# A nanobody at the helices of a DUF4116 protein

The target is a DUF4116 domain-containing protein from Methylotenera sp.

Target sequence: MRITLSINSEHSIELTHDQATSIMYELDDKPVLADFFAEAANHSASQMRCIVARKSCLPISMLEKLAHDSHCDVVREVAQNKTALKKFSADLLIDMMSRDFGIAFELADNLPLIEDVATRDCVINFMQESGDPEILVKIAKYHRRLTKQS

Starting nanobody, numbered sequentially like the target: QVQLQESGGGLVQAGGSLRLSCTTSGLTFSLSSISWFRQAPGEEREFVGAINGRDGRTDYADSVKGRFTISRDNAKNTFYLQMNSLKTEDTAVYYCAANKFFGSTDPNRYAYWGQGTQVTVSS

Predicted structure:
Amino acid sequence: MRITLSINSEHSIELTHDQATSIMYELDDKPVLADFFAEAANHSASQMRCIVARKSCLPISMLEKLAHDSHCDVVREVAQNKTALKKFSADLLIDMMSRDFGIAFELADNLPLIEDVATRDCVINFMQESGDPEILVKIAKYHRRLTKQS
Amino acid sequence: QVQLQESGGGLVQAGGSLRLSCTTSGLTFSLSSISWFRQAPGEEREFVGAINGRDGRTDYADSVKGRFTISRDNAKNTFYLQMNSLKTEDTAVYYCAANKFFGSTDPNRYAYWGQGTQVTVSS
Repeated sequence: MRITLSINSEHSIELTHDQATSIMYELDDKPVLADFFAEAANHSASQMRCIVARKSCLPISMLEKLAHDSHCDVVREVAQNKTALKKFSADLLIDMMSRDFGIAFELADNLPLIEDVATRDCVINFMQESGDPEILVKIAKYHRRLTKQS
Repeated sequence: QVQLQESGGGLVQAGGSLRLSCTTSGLTFSLSSISWFRQAPGEEREFVGAINGRDGRTDYADSVKGRFTISRDNAKNTFYLQMNSLKTEDTAVYYCAANKFFGSTDPNRYAYWGQGTQVTVSS
């Protein structure tokens, strides 16, 4: 995939990988760029896919594709995406974290972003059944925040 | 009680093939991550590959990608590591490992281990 910068559609340069990733990181997370980010999500480099996985404006179908990415770091970035966590099913979230502990660790930090109560309860039940002490600490922290906010 | 037992190790010439088996008991495959690790003398255990019990997705270390294939036979509670185009660098003790809930490339994250099976690749 070639990424270029153009002036007046007349003067174009091809960006280096480092230039392209830096610009992609800094671009506004806005719906007008959703199709642009969706195209970049097909990039062969996992670093580029990680960057666009952060973009909340991505179409849900692209976020679902990135949730199955071959690189676990991309899936870990999806686990921080507020649009993904708002809309994903419990089954998809459980599939993501079953791939790697690091993804489960991220989801546990982002439990409030899973806005659907039934989905969130299902995810928490799976995490509790694991008995993992690091995950259990994060769940306890999440529950303490809820009682303080009520 | 979760139990894992590897079999199928042995001596093979470089360029040859070998299939390892991991027989499991007391494990729910739909909730388990099954991974293969290997350890050469004086080295730490190295991730080889994994199969996710929930969706059947496989992942491989770069050093074995395209040469090794993980598969399962749910009727026999058995996982396989098909090793093709073997190299002398593949010589190691091969272990299967399992977790009920989360996968990992970190061997310290696995609760259940087999005893290991020796694979020796001669030139």

All structures and binding outcomes here come from prediction, not measurement.

## CDR2 and the aromatic stretch of CDR3

With N52V and F101L, predicted binding is far worse than for the starting design, our first baseline. The binder's Asn52, in CDR2, hydrogen-bonds to the target's Ser98, which a valine side chain cannot do. Its Phe101, in CDR3, rests against target Phe126, Glu129 and Ser130. The variant has no reliable pose, so neither mutation can be singled out.

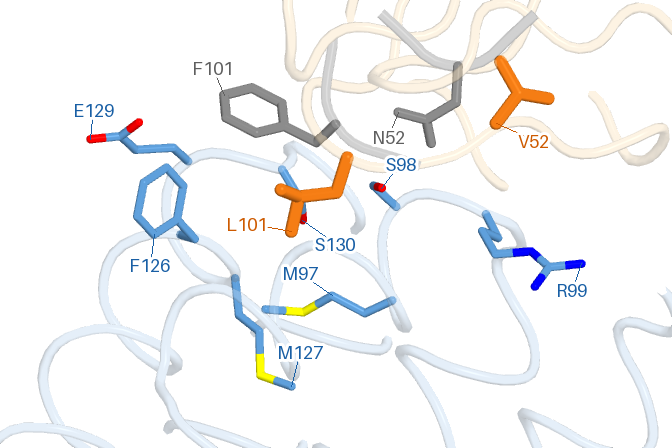
F101L and N52V near target Ser98, Phe126 and Glu129, with old side chains gray, new ones orange and target residues blue. Throughout, dashed lines are the polar contacts of just the one model drawn; the text follows the consensus of the predictions, so the two can differ.

In simulation, the F102I and S104K variant binds much less favorably than the baseline. The binder's Phe102 nestles among target Met97, Phe101, Ala104, Phe126, Ser130 and Ile135, while its Ser104 only grazes target Arg99 and Asp100. Isoleucine may underfill that largely hydrophobic site, though no dependable pose emerges to check.

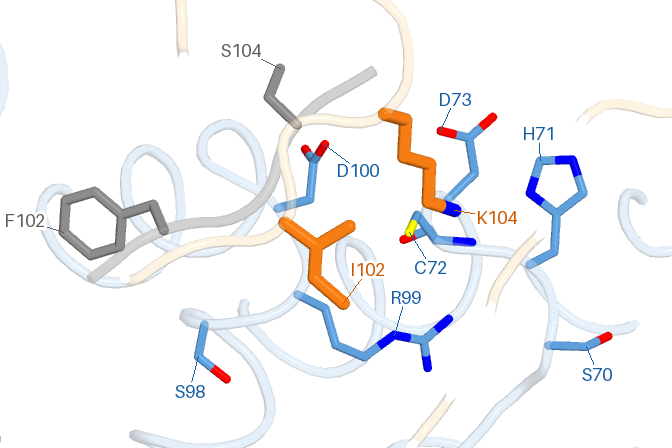
F102I and S104K laid onto the earlier pose, near target Cys72, Arg99 and Asp100.

Upon G103Q and R109F, the complex is predicted to form far less readily. The binder's Gly103 makes backbone hydrogen bonds with target Ser98 and Phe101. Its Arg109, also in CDR3, lies against that Phe101 and forms salt bridges with target Asp132 and Glu134. Phenylalanine cannot pair with those acids, which may be why the placement becomes uncertain.

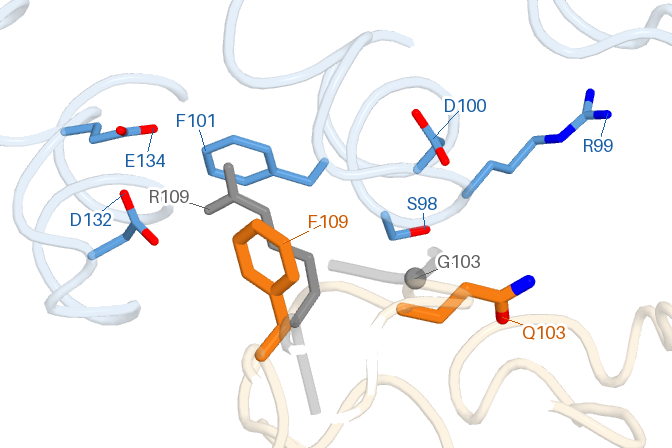
G103Q and R109F near target Ser98, Phe101, Asp132 and Glu134.

## Charges across the three loops

L31E, R54K and D59S together seem strongly unfavorable to modelled binding. The binder's Leu31, in CDR1, just brushes target Phe126. In CDR2, Arg54 pairs with target Asp95, and Asp59 with target Arg99. Serine gives up one salt bridge, and glutamate may be unwelcome near the target's Glu129, but there is no convincing pose to inspect.

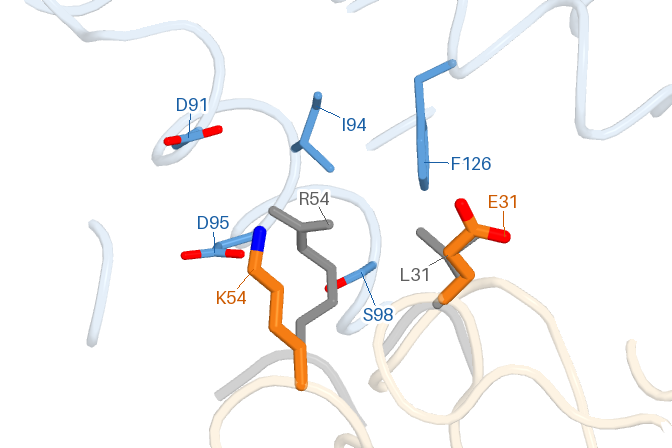
R54K and L31E laid onto the earlier pose, near target Ile94, Asp95 and Phe126.

The computed verdict on L31K, G53W and G103R is greatly improved binding. The binder's Lys31 forms a salt bridge with target Glu129. Trp53 covers target Ser98 and Phe126, where glycine made no lasting contact. Arg103 pairs with target Asp100 and keeps the backbone bond to target Phe101. The binder's Lys100 also gains a hydrogen bond to the Glu129 backbone. Matching two acids and filling a gap plausibly share the credit, and this variant becomes the baseline.

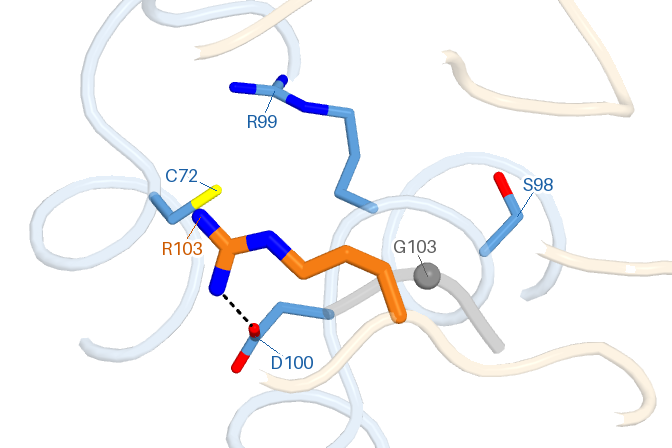
G103R near target Cys72, Ser98, Arg99 and Asp100.

## The patch around target Phe126 and Glu129

S30D and F101I are predicted to strengthen binding. Neither serine nor aspartate at binder position 30 steadily touches the target, and Ile101 meets the same three residues as phenylalanine did. Nearby, the binder's Lys31 settles against Glu129 and its Arg103 bonds to the target's Arg99 backbone, while other contacts lapse, including Trp53's with target Ser98. The contacts don't clearly explain the gain. Both mutations join the baseline.

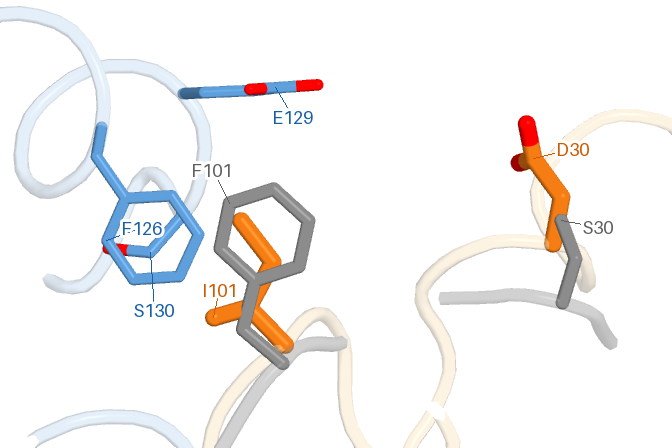
F101I and S30D with target Phe126, Glu129 and Ser130.

With K31W and F102Y, expected binding falls far below the baseline. The binder's Trp31 still leans on target Glu129 but cannot form the salt bridge, and its Lys100 loses the backbone bond there. Tyr102 keeps a place beside target Phe101 and Ala104 and adds a hydrogen bond to Ser130. The lost charge pair is a reasonable suspect, though not tested alone.

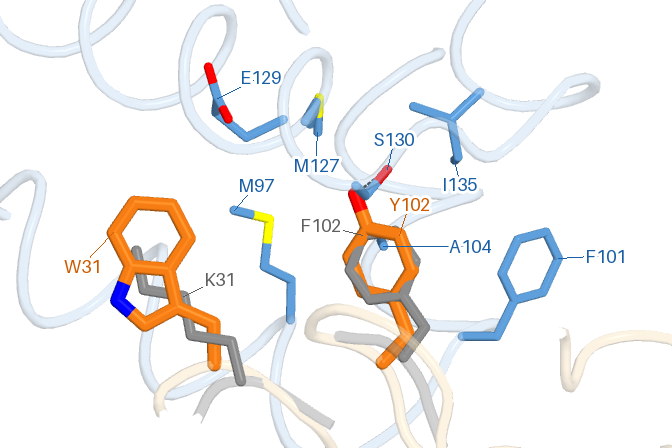
F102Y and K31W near target Met97, Phe101, Glu129 and Ser130.

## The arginines and target residues 94 to 101

The simulated R54Q and R57S variant binds far less favorably. The binder's Arg54 lies along target Ile94, Asp95 and Ser98, and neutral glutamine cannot keep its salt bridge to Asp95. Arg57, also in CDR2, rests against target Arg99 despite their like charges. Any relief from that repulsion seems insufficient, and no clear pose results.

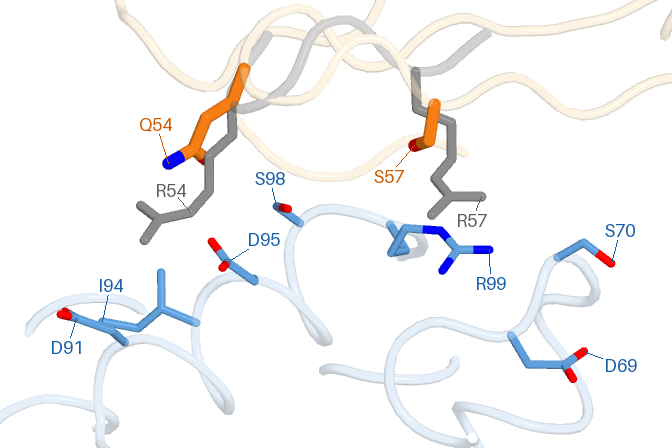
R54Q and R57S near target Ile94, Asp95, Ser98 and Arg99.

After R103L and R109I, the modelled complex forms much less readily. These binder arginines pair with target Asp100, Asp132 and Glu134. Hydrocarbon side chains leave all three acids without those partners, a plausible reason why the binder finds no settled position.

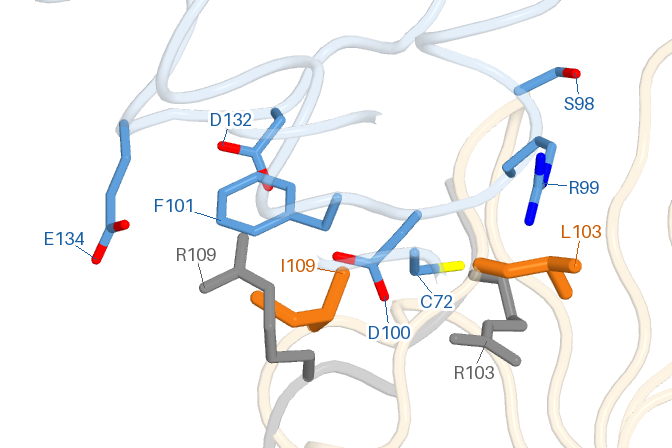
R103L and R109I near target Asp100, Phe101, Asp132 and Glu134.

N52Y, R54Y and R103K appear highly unfavorable in the prediction. The binder's Asn52 bonds to both the side chain and backbone of target Ser98, a close fit that tyrosine may crowd. Tyr54 gives up the charge facing target Asp95, while Lys103 keeps the one facing Asp100. Without a trustworthy pose, the effects cannot be separated.

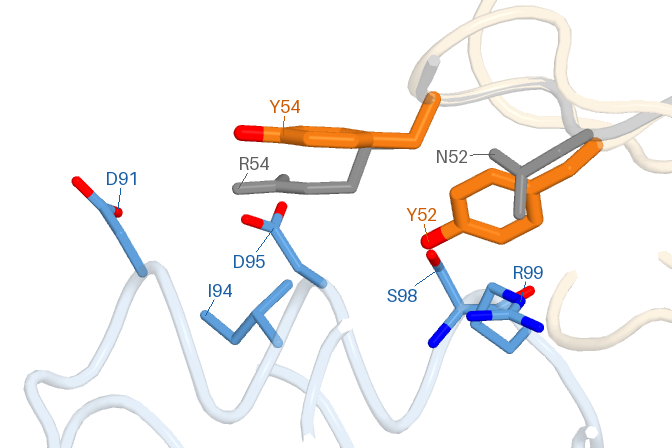
R54Y and N52Y laid onto the earlier pose, near target Ile94, Asp95 and Ser98.

## The center of CDR3

For I101F, F102Y and R103L, predicted binding holds about steady. The binder's restored Phe101 touches the same residues as isoleucine. Tyr102 adds contacts with target Met97 and Phe126 and a hydrogen bond to Ser130. Leu103 loses the salt bridge to target Asp100 but keeps the backbone bond to target Phe101. Gains may offset losses, so in this combination tyrosine is tolerated and arginine dispensable. The baseline stays.

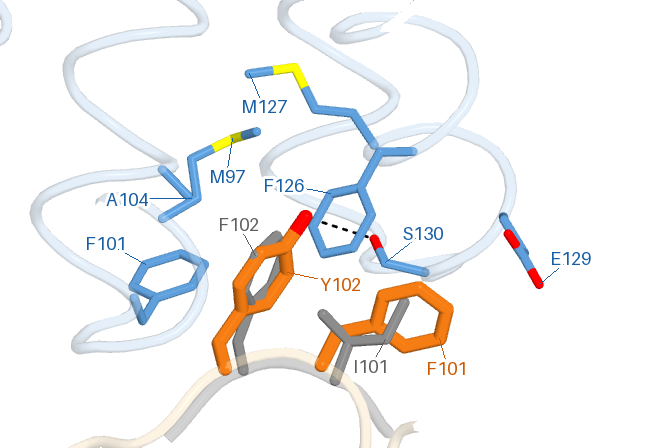
F102Y and I101F near target Met97, Phe101, Phe126 and Ser130.

I101V and R103K are expected to weaken binding sharply. Valine offers less surface to target Phe126, Glu129 and Ser130, and lysine has fewer hydrogen-bond donors than arginine for target Arg99 and Asp100. No pose is reliable, and such conservative changes don't readily explain so large a drop.

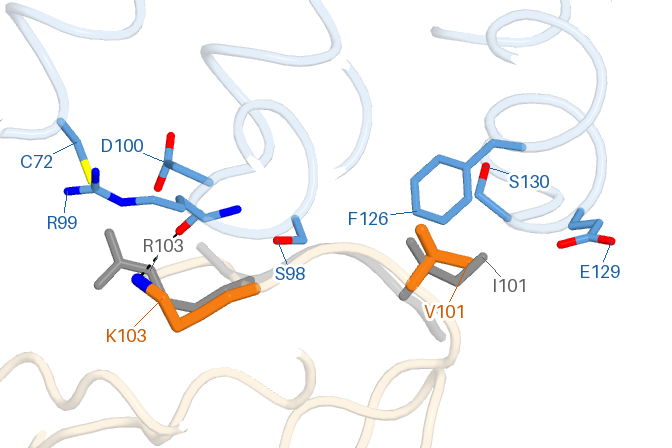
R103K and I101V near target Arg99, Asp100, Phe126 and Glu129.

## The contacts around target Ser98 and Arg99

With N52Y, K100P and R109N, the prediction is far worse than the baseline's. Tyrosine again replaces the binder's small partner for target Ser98. Proline removes the lysine that bonds to target Glu129 and may bend CDR3, while asparagine lacks the charge for target Asp132 and Glu134. Any of these could underlie the uncertain placement.

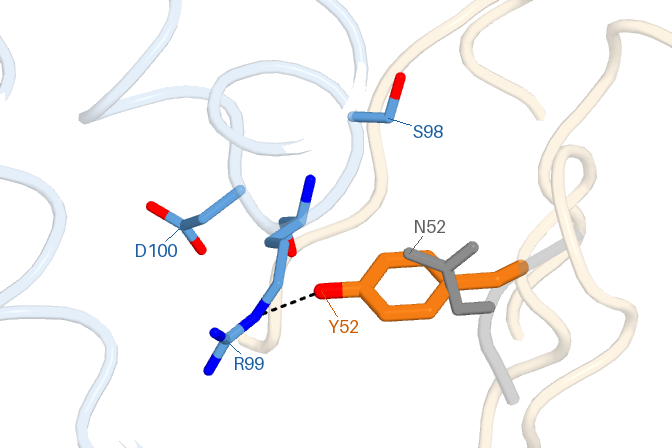
N52Y near target Ser98, Arg99 and Asp100.

In the model, the R54E and R57D variant binds much less favorably and has no well-defined pose. The binder's Asp57 could in principle pair with target Arg99, but Glu54 puts an acid where arginine paired with target Asp95. Repulsion there may outweigh any benefit.

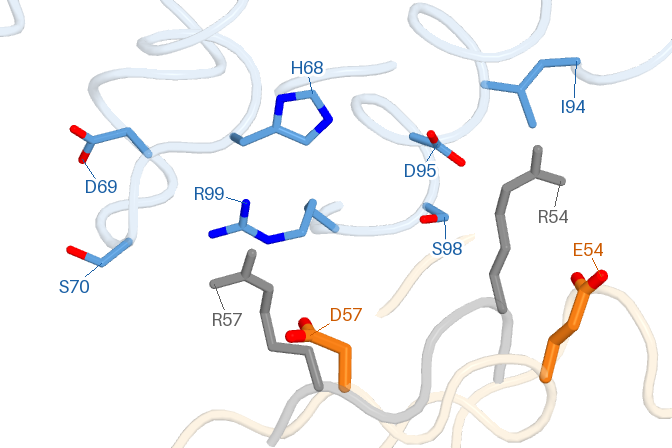
R54E and R57D laid onto the earlier pose, near target Asp69, Asp95 and Arg99.

Upon W53G and R103G, the complex is computed to form far less readily, with no dependable pose. Returning to the original glycines strips the binder of the ring against target Phe126 and the salt bridge to target Asp100. It may also loosen both loops. The starting design docks with these glycines, so their effect probably depends on the surrounding residues.

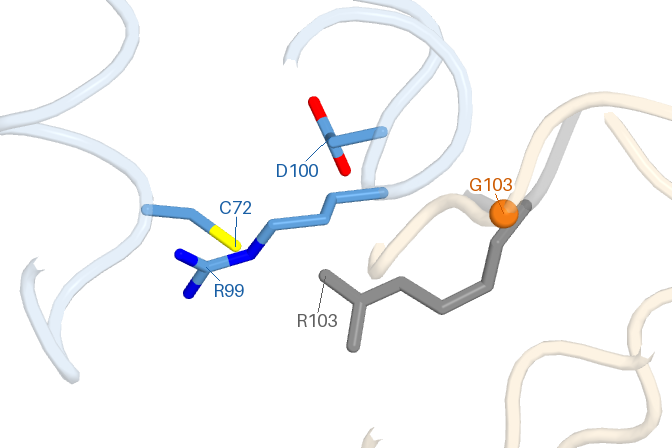
R103G near target Cys72, Arg99 and Asp100.

## The whole interface

The best design carries S30D, L31K, G53W, F101I and G103R. It is predicted to bind far better than the start, with moderate confidence in the modelled interface.

Final sequence: QVQLQESGGGLVQAGGSLRLSCTTSGLTFDKSSISWFRQAPGEEREFVGAINWRDGRTDYADSVKGRFTISRDNAKNTFYLQMNSLKTEDTAVYYCAANKIFRSTDPNRYAYWGQGTQVTVSS

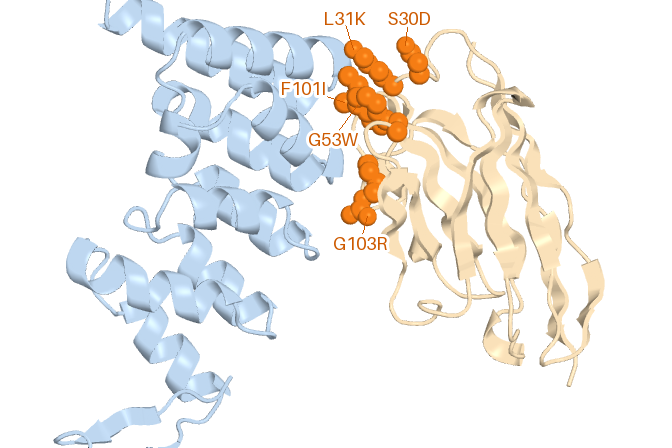
The final complex, with the target pale blue, the binder pale orange and the changed side chains as orange spheres.

The predictions favor positive charges facing this target's acids: binder Lys31 at Glu129, Arg54 at Asp95, Arg103 at Asp100, and Arg109 at Asp132 and Glu134. Position 103 has some latitude, since leucine holds up alongside binder Phe101 and Tyr102.

Between the charges, they favor Trp53 against target Phe126, isoleucine or phenylalanine at binder position 101, and an aromatic ring at 102 beside target Phe101 and Ala104. The binder's compact, polar Asn52 suits target Ser98, and its Lys100 reaches the Glu129 backbone.

They argue against losing the charge at binder positions 31, 54 or 109, swapping Arg54 for lysine, placing valine or tyrosine at 52, or putting valine or leucine at 101. Every variant changes several residues, so these preferences remain inferences from combinations.